User: The target is a DUF1652 domain-containing protein from Pseudomonas.
Target sequence: MAGYGLSSLEIKALLERVFLPDLCRCISRDNDNMDLTLISAEDPSVYVRVPGISLRSLDSSRAIADLVAQVKGLLVARKEAVGLDLPRKMKK
Starting antibody Fv, heavy chain then light: VH: EVQLVESGGGLVQPGGSLRLSCAASGFTISSYEIHWVRQAPGKGLEWVGAINPSGGSTNYADSVKGRFTISADTSKNTAYLQMNSLRAEDTAVYYCARLGEYVGLELFDYWGQGTLVTVSS VL: DIQMTQSPSSLSASVGDRVTITCRASQVIYAFLAWYQQKPGKAPKLLIYAAKRLASGVPSRFSGSGSGTDFTLTISSLQPEDFATYYCQQYDSYPYTFGQGTKVEIK

In silico complex, binder last:
Amino acid sequence: MAGYGLSSLEIKALLERVFLPDLCRCISRDNDNMDLTLISAEDPSVYVRVPGISLRSLDSSRAIADLVAQVKGLLVARKEAVGLDLPRKMKK
Amino acid sequence: EVQLVESGGGLVQPGGSLRLSCAASGFTISSYEIHWVRQAPGKGLEWVGAINPSGGSTNYADSVKGRFTISADTSKNTAYLQMNSLRAEDTAVYYCARLGEYVGLELFDYWGQGTLVTVSS
Amino acid sequence: DIQMTQSPSSLSASVGDRVTITCRASQVIYAFLAWYQQKPGKAPKLLIYAAKRLASGVPSRFSGSGSGTDFTLTISSLQPEDFATYYCQQYDSYPYTFGQGTKVEIK
């Protein structure tokens, strides 16, 4: 991509690292689009899926940082939505 | 209320074509993945394919690749399954289903009632 | 393609029984496993997603467990309305695939 210099493979590798310890799986559906799944390291049943991300739109470090912040925010919201969070020993 | 209604099923000869419709109400079809799942009489469920709301990209099971095409018309809030080169083994009830909340985790939360396709000489 | 193998193919049980159905994936699918209930002449109904999360409106007698390759659906106290066929489905990767189904019948 002009100006930023990362290939689609390098962008996926960066995204997969930046979300650690949570597991980011980036799956390409065609040459420009990918689906991003972010899986909680703490509980793999807690995840978010963002389909149809344009790799071409990730053409700057700011665009990538914005996506990262958005996806992290979605996971936080999902953790809140599936509730909480009483420890298992407190349930019985 | 969320509803999906399939239509267009019927009897068709081998080698023929048929177009199924999946009319959506209570939600905007472009915001959800729409999947097609079929069930041969007395048999289990088989995933057929999907259309992704972002960019309209599609994926298909190997058994239908090259013969079936999924599309959507957002102005009619309807998805379509174009079936070509039909074979006897394509005989099934065809369901359309919505993948639950776009960023959520409930998989196929709403299904249509199904439409029967019979491929027979 | 990921094969999903359910066990048993059918079972007979009485109202009030605890029923357990298993599903095995041919490769790791993390927690991307759903369970569906289907009654004759009806579309499938989602019971469990993400291996263990109850879908909206599903009674708490249904529970799911497992991750990776081995998954279990449990009905803690079988009710008359639970006699149906149950399917597991992986959604880790395309093509999505279903188990062959488990028919739960009245004893």
Structures and binding effects alike are computed here, not measured, and could be wrong. Residues are numbered sequentially along each chain. The first round takes this start as the parent sequence, meaning the best design so far, and makes heavy S54->N + heavy L105->M + light K52->S, in CDR-H2, CDR-H3 and CDR-L2. What happens?

Expert: The model sees no real difference, so the parent sequence stays. Light K52 forms a salt bridge with the target's D43 and rests on its S45; S52 only grazes S45. Heavy L105 loses its packing on the target's R78 once it is M105, while heavy 54 stays at the edge, near G52. Light R53 also pairs with D43 in the parent, which may be why losing K52's charge is tolerated.

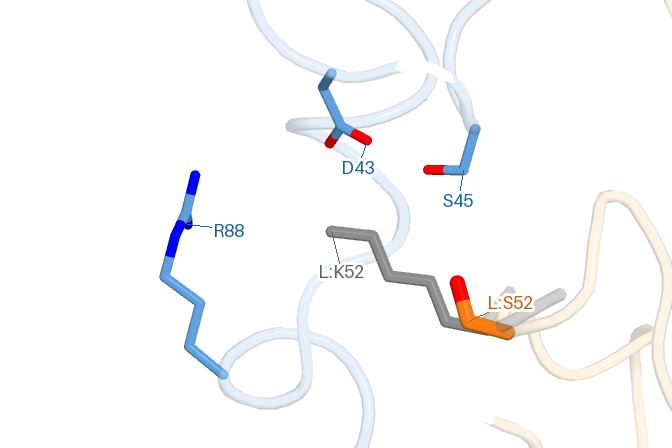
Light K52->S beside the target's D43, S45 and R88, with the old side chain in gray, the new one in orange and the target in blue. These views use one predicted model apiece and draw its polar contacts as dashes; only those that persist from model to model count as bonds in the text.

User: From the same parent, light Y49->Q + light Y91->Q, the first in the framework and the second in CDR-L3?

Expert: Predicted binding is essentially unchanged, and neither edit is kept. Y91's side chain hydrogen-bonds to the target's Y47, and Q91 gives that up. The backbone at 91 still holds the target's R49, whatever the side chain, which may soften the loss. Position 49 makes only slight contact either way.

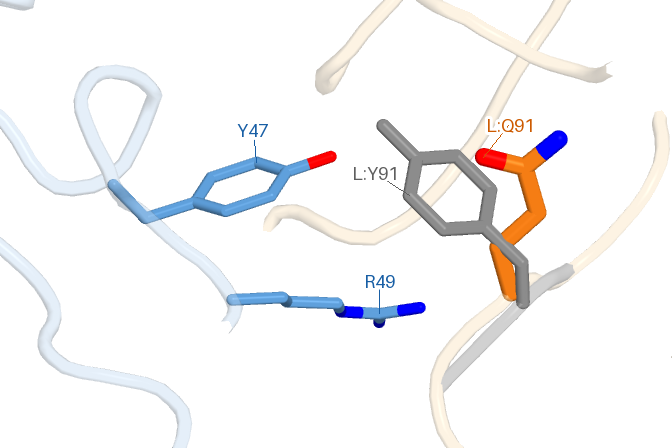
Light Y91->Q beside the target's Y47 and R49.

User: Next is heavy Y102->I + light Y30->W + light F32->E, one edit in CDR-H3 and two in CDR-L1.

Expert: This version is far less likely to bind, by the model, and the parent stands. In the parent, heavy Y102 packs on the target's P51, light Y30 on L23 and R25, and light F32 on T37, I39, Y47 and R49. The variant's placement is too uncertain to read new contacts. F32->E is a plausible culprit, since it swaps a greasy ring for a charge, but the round can't separate the three.

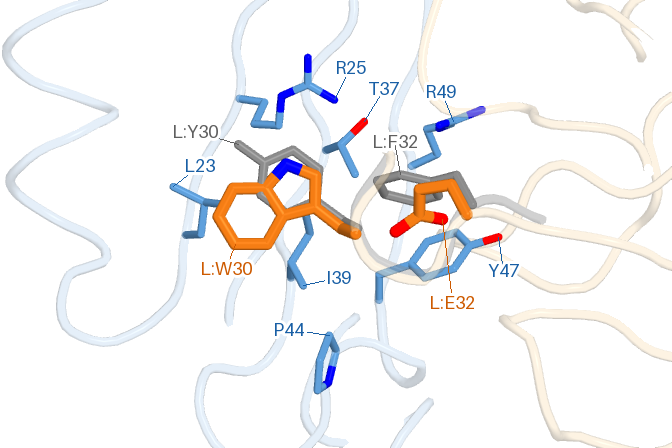
Light Y30->W and light F32->E, laid onto the earlier design's pose, near the target's L23, R25, T37, I39, P44, Y47 and R49.

User: Light Y91->Q returns, now as light Y91->Q + light D92->L, neighbors in CDR-L3. And this pair?

Expert: It is expected to be a much weaker binder, so the parent is unchanged. D92 makes a salt bridge with the target's R25, which an uncharged leucine cannot make. Y91->Q was tolerated alongside another edit earlier, so suspicion falls on D92->L, though it is never tested alone. The model gives no trustworthy pose for the pair.

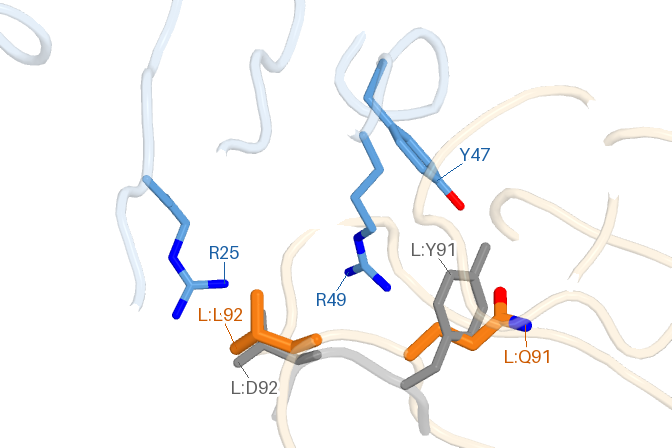
Light D92->L and light Y91->Q, laid onto the earlier design's pose, near the target's R25, Y47 and R49.

User: What about heavy S54->G + light A31->P + light R53->Y, in CDR-H2, CDR-L1 and CDR-L2?

Expert: The three together are predicted to destabilize the complex strongly, and none is adopted. Light R53 pairs with the target's D43, hydrogen-bonds to S45 and packs on V82. Light A31 sits against P44 and S45, while heavy S54 hardly meets the target. Tyrosine has no positive charge to offer D43, a likely cost, but the blame can't be divided, and the new contacts are unresolved.

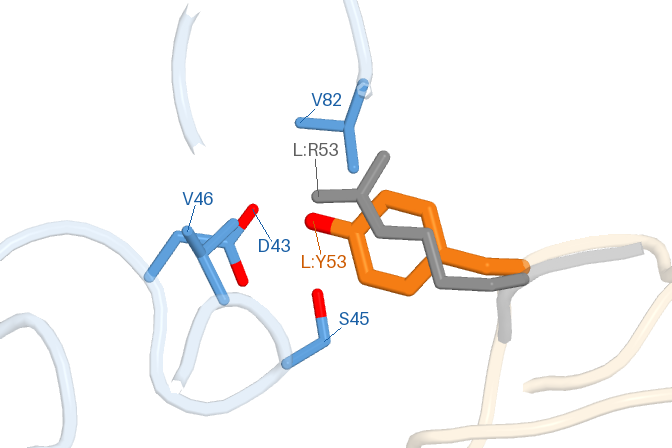
Light R53->Y, laid onto the earlier design's pose, near the target's D43, S45, V46 and V82.

User: Now a single edit in CDR-L3, light Y94->W. Does the larger aromatic matter?

Expert: Yes: it is less likely to bind, by the model, and Y94 remains. In the parent, Y94 packs on the target's R29. Tryptophan could in principle do the same, but its position isn't predicted with confidence, so the contacts don't explain the drop.

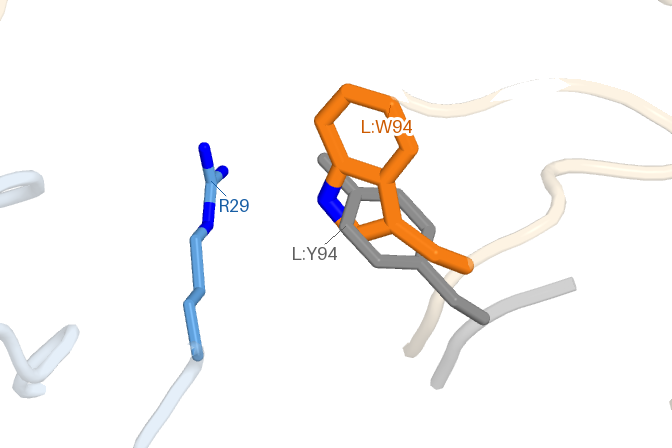
Light Y94->W beside the target's R29.

User: Another single edit, in CDR-H2: heavy S54->T.

Expert: The prediction hardly moves, and the parent keeps its serine. S54 just brushes the target's G52, and T54 has no lasting contact at all. With so little at stake here, a neutral result is unsurprising.

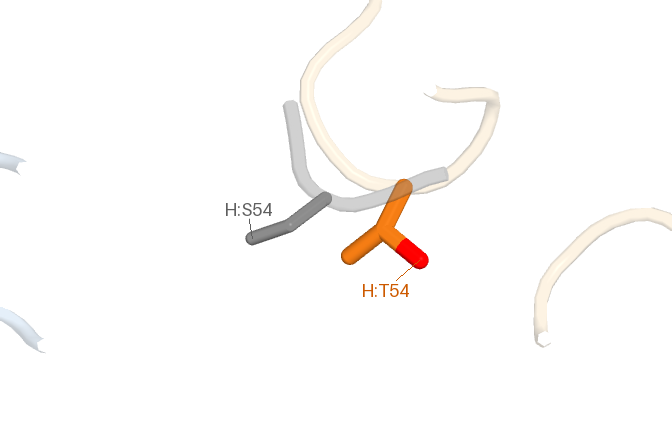
Heavy S54->T, with the old binder laid onto the new pose; no target residue is close enough to be drawn.

User: Then heavy N52->R + heavy N59->Y + light Y96->G, two edits in CDR-H2 and one in CDR-L3?

Expert: The complex is predicted to be far less stable, and the parent carries on. Light Y96 hydrogen-bonds to the target's R49, and glycine has no side chain to replace that. Losing this bond may contribute. The heavy residues start with only light touches, N52 near D35, P51 and G52, and N59 near R29. No reliable pose shows what their replacements do.

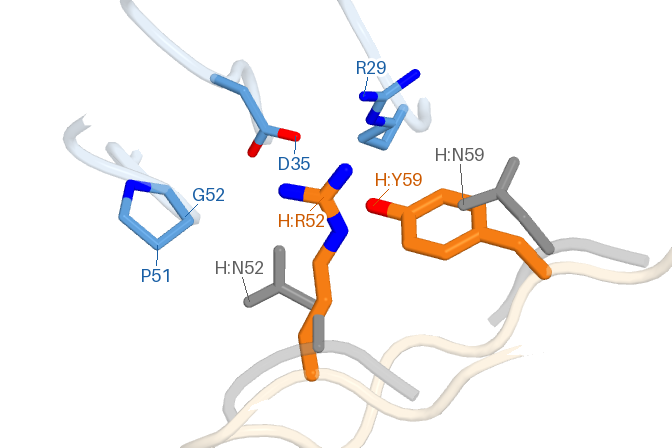
Heavy N52->R and heavy N59->Y, laid onto the earlier design's pose, near the target's R29, D35, P51 and G52.

User: Light F32 comes up again, alone this time and in CDR-L1: light F32->I.

Expert: This one is expected to be a stronger binder, and I32 joins the parent sequence. The isoleucine touches the target's T37, I39 and R49 only lightly, less than the phenylalanine did. But the binder shifts: heavy E106 now packs on R49, the light D92 backbone hydrogen-bonds to R49, and light S93 packs on I27. A smaller, still greasy side chain may leave room for that shift.

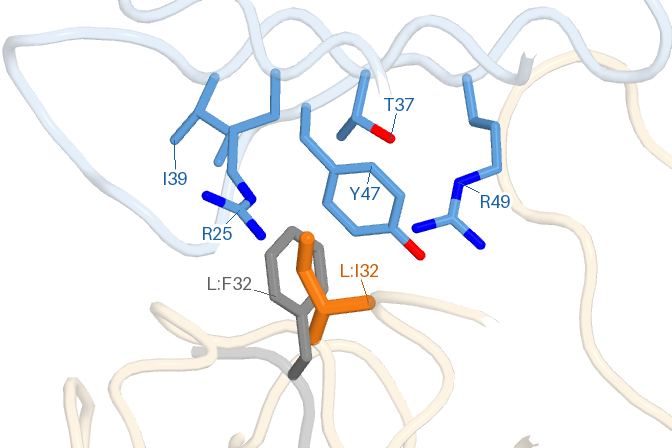
Light F32->I beside the target's R25, T37, I39, Y47 and R49.

User: With I32 in place, how does heavy E106->L + light S93->R do, in CDR-H3 and CDR-L3?

Expert: It comes out level with the parent by prediction, so neither edit is carried forward. L106 keeps E106's packing on the target's R49 and P51 but loses its salt bridge with K92. R93 trades packing on I27 for a place near R25, where like charges should repel. The unedited light Y96 also loses its hydrogen bond to R49. Why these losses cost so little is not clear from the contacts.

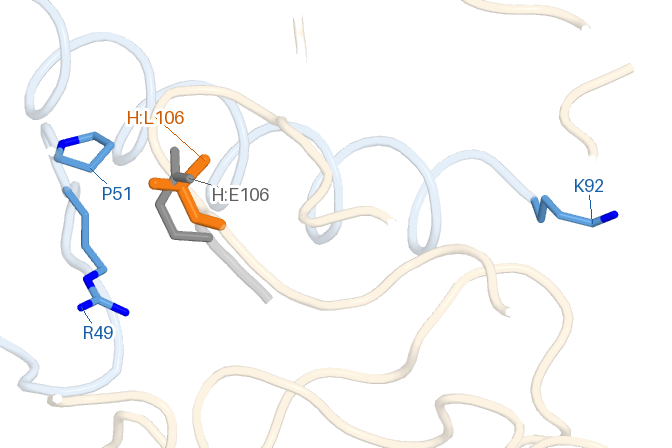
Heavy E106->L beside the target's R49, P51 and K92.

User: Consider three conservative-looking edits: heavy N52->S + light Y30->F + light R53->K, in CDR-H2, CDR-L1 and CDR-L2.

Expert: By the model, this combination is much less likely to bind, and the parent holds. Light Y30 packs on the target's L23, R25 and I39. Light R53 pairs with D43, hydrogen-bonds to S45 and packs on V82, while heavy N52 makes only slight contact. Lysine even keeps the positive charge at 53. With the new pose unclear, the contacts don't say which edit does the harm.

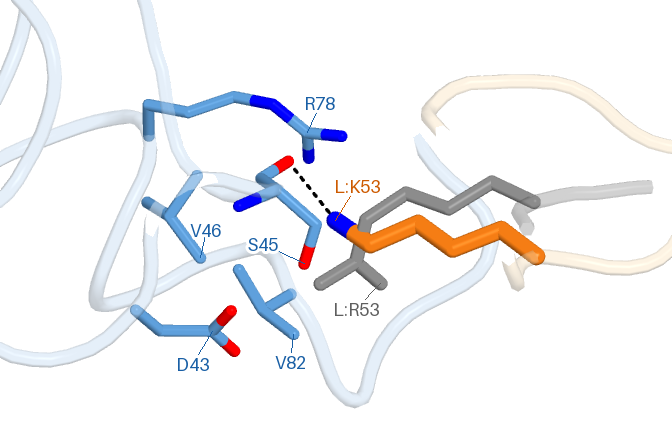
Light R53->K beside the target's D43, S45, V46, R78 and V82.

User: Back in CDR-L3, light Y91->D on its own?

Expert: It is predicted to destabilize the complex, so Y91 stays. The tyrosine's hydrogen bond to the target's Y47 and its packing there both disappear, while the backbone bond to R49 survives. Glutamine also gave up Y47 without a clear penalty, so the added negative charge, which finds no partner, may be the problem.

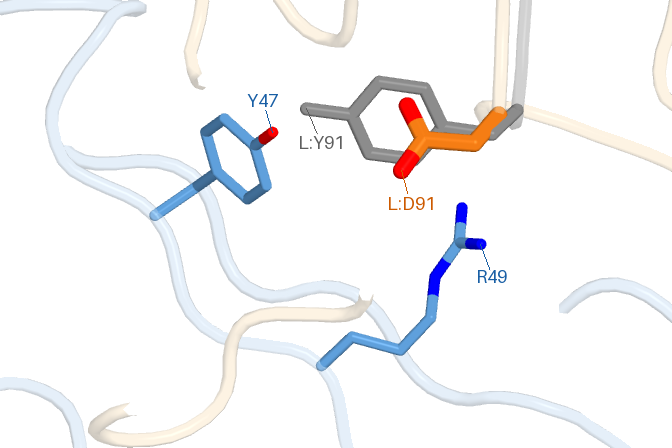
Light Y91->D beside the target's Y47 and R49.

User: Now heavy G104->D in CDR-H3 + light Y91->F + light Y94->W, both in CDR-L3.

Expert: The model makes this a stronger binder, and all three edits enter the parent sequence. F91 keeps the backbone bond to the target's R49 but loses the contacts with Y47. W94 still packs on R29 without Y94's hydrogen bond. Heavy 104 swaps a backbone bond with R49 for a light touch on R78, and light S93 leaves I27. An acid near R78 may help through opposite charge, but the gain belongs to the set. Y94->W was unfavorable alone in the starting design, so its effect may depend on its surroundings.

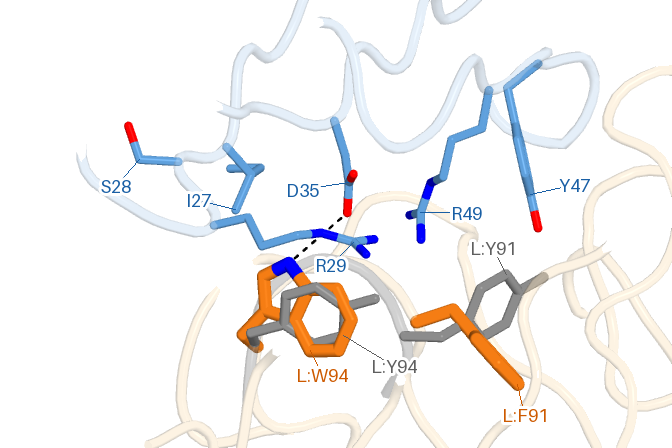
Light Y94->W and light Y91->F beside the target's I27, S28, R29, D35, Y47 and R49.

User: On that new parent, heavy S57->T + light K52->Y + light R53->W, one edit in CDR-H2 and two in CDR-L2?

Expert: It is expected to bind far more weakly, and the parent is kept. Light K52 and R53 both pair with the target's D43, and both salt bridges vanish. Y52 still packs on S45, and W53 still packs on V82 and bonds to the S45 backbone. Heavy 57 stays peripheral, near N33. Leaving D43 with neither positive partner is the likeliest cost, though the edits aren't separated.

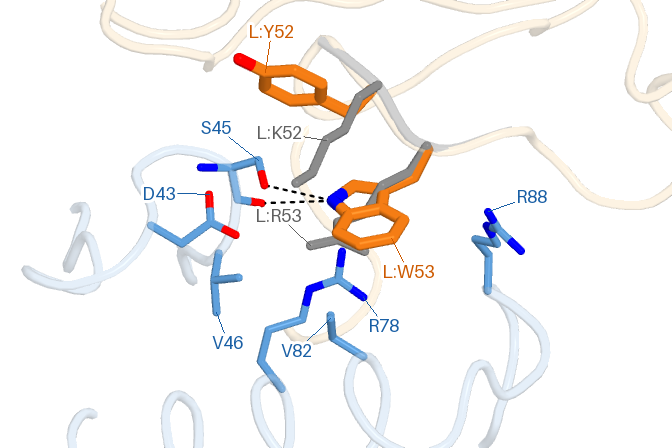
Light R53->W and light K52->Y beside the target's D43, S45, V46, R78, V82 and R88.

User: What follows from light Y30->K + light Y96->F, in CDR-L1 and CDR-L3?

Expert: A large predicted loss of binding, so both tyrosines remain. Y30 packs on the target's L23, R25 and I39 and hydrogen-bonds to R25. Y96 hydrogen-bonds to D35 and R49. K30 would bring a positive charge toward R25, and like charges repel, which may hurt. F96 lacks the hydroxyl, so either edit could matter, and no dependable pose settles it.

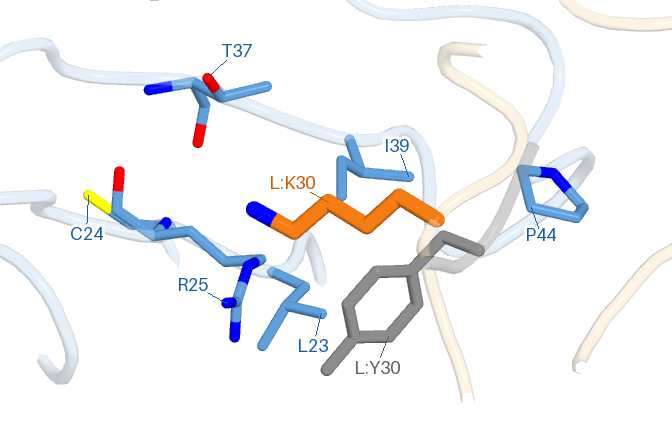
Light Y30->K, laid onto the earlier design's pose, near the target's L23, C24, R25, T37, I39 and P44.

User: Light I32->M + light Y96->S revisits two familiar positions.

Expert: The pair is less likely to bind, by the model, and is not adopted. M32 actually gains contact, packing on the target's T37 and I39 as well as Y47. S96, however, loses Y96's hydrogen bonds to D35 and R49, and heavy L105 lets go of Y47. The short serine probably can't replace the tyrosine's reach, though M32 could share the blame.

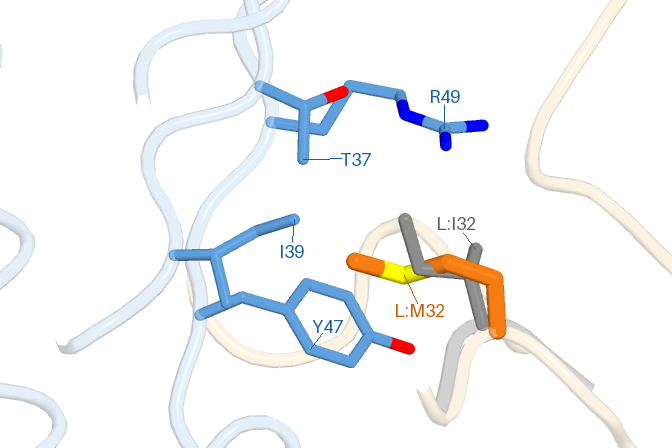
Light I32->M beside the target's T37, I39, Y47 and R49.

User: And heavy L105->R + heavy E106->D, side by side in CDR-H3?

Expert: Together they are predicted to stabilize the complex, and both are carried forward. R105 has no steady contact, whereas L105 packed on the target's Y47 and R78. D106 gives up E106's contacts with R49 and P51 but pairs with both R78 and R88, and it packs on and hydrogen-bonds to Y47. One acid serving two arginines is a plausible source of the gain.

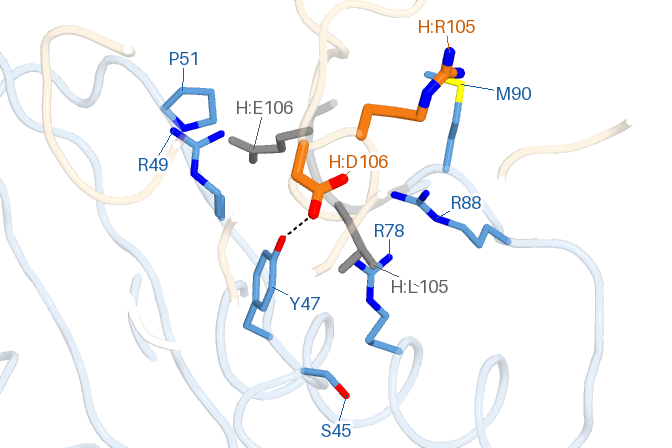
Heavy E106->D and heavy L105->R beside the target's S45, Y47, R49, P51, R78, R88 and M90.

User: Which sequence is the best overall, then?

Expert: This last parent is, with heavy G104->D + heavy L105->R + heavy E106->D + light F32->I + light Y91->F + light Y94->W. It is much more likely to bind than the start, by the model.
Final design, heavy chain then light: VH: EVQLVESGGGLVQPGGSLRLSCAASGFTISSYEIHWVRQAPGKGLEWVGAINPSGGSTNYADSVKGRFTISADTSKNTAYLQMNSLRAEDTAVYYCARLGEYVDRDLFDYWGQGTLVTVSS VL: DIQMTQSPSSLSASVGDRVTITCRASQVIYAILAWYQQKPGKAPKLLIYAAKRLASGVPSRFSGSGSGTDFTLTISSLQPEDFATYYCQQFDSWPYTFGQGTKVEIK

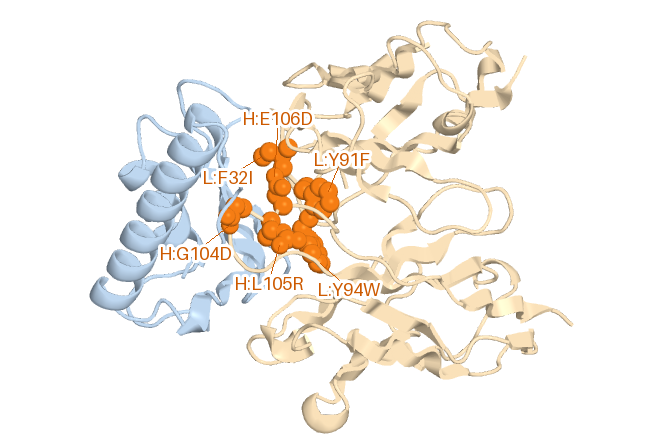
The whole final complex, with the target in pale blue, the binder in pale orange and the side chains that differ from the start as orange spheres.

User: So what does this target want from a binder?

Expert: The predictions favor acids facing its many arginines. Light D92 pairs with R25, heavy E33 with R29, and heavy D106 with R78 and R88, with heavy D104 close to R88. The acid has to be in the right place, since light Y91->D did worse alone.

Around D43 the need reverses. Light K52 and R53 supply positive charge, and every round that changed R53 fell far behind, even with lysine, though always in company. K52 looks replaceable while R53 remains.

In the light chain, tyrosine is the safest choice at 30 and 96. Y30 packs on L23, R25 and I39, and Y96 hydrogen-bonds to R29, D35 and R49. Every round replacing either one did worse, but never with that edit alone. Position 32 favors a compact, greasy isoleucine, the clearest single gain. Aromatics suit 91 and 94, although W94 helped only as part of a set.

Heavy 54 is forgiving: threonine alone changed little. Heavy 105 also seems flexible, having accepted methionine and arginine in mixed rounds.

What to avoid is stripping the positive charge opposite D43, losing the acid opposite R25, or trimming the tyrosines at light 30 and 96. Where edits came together, these remain leads to test one at a time.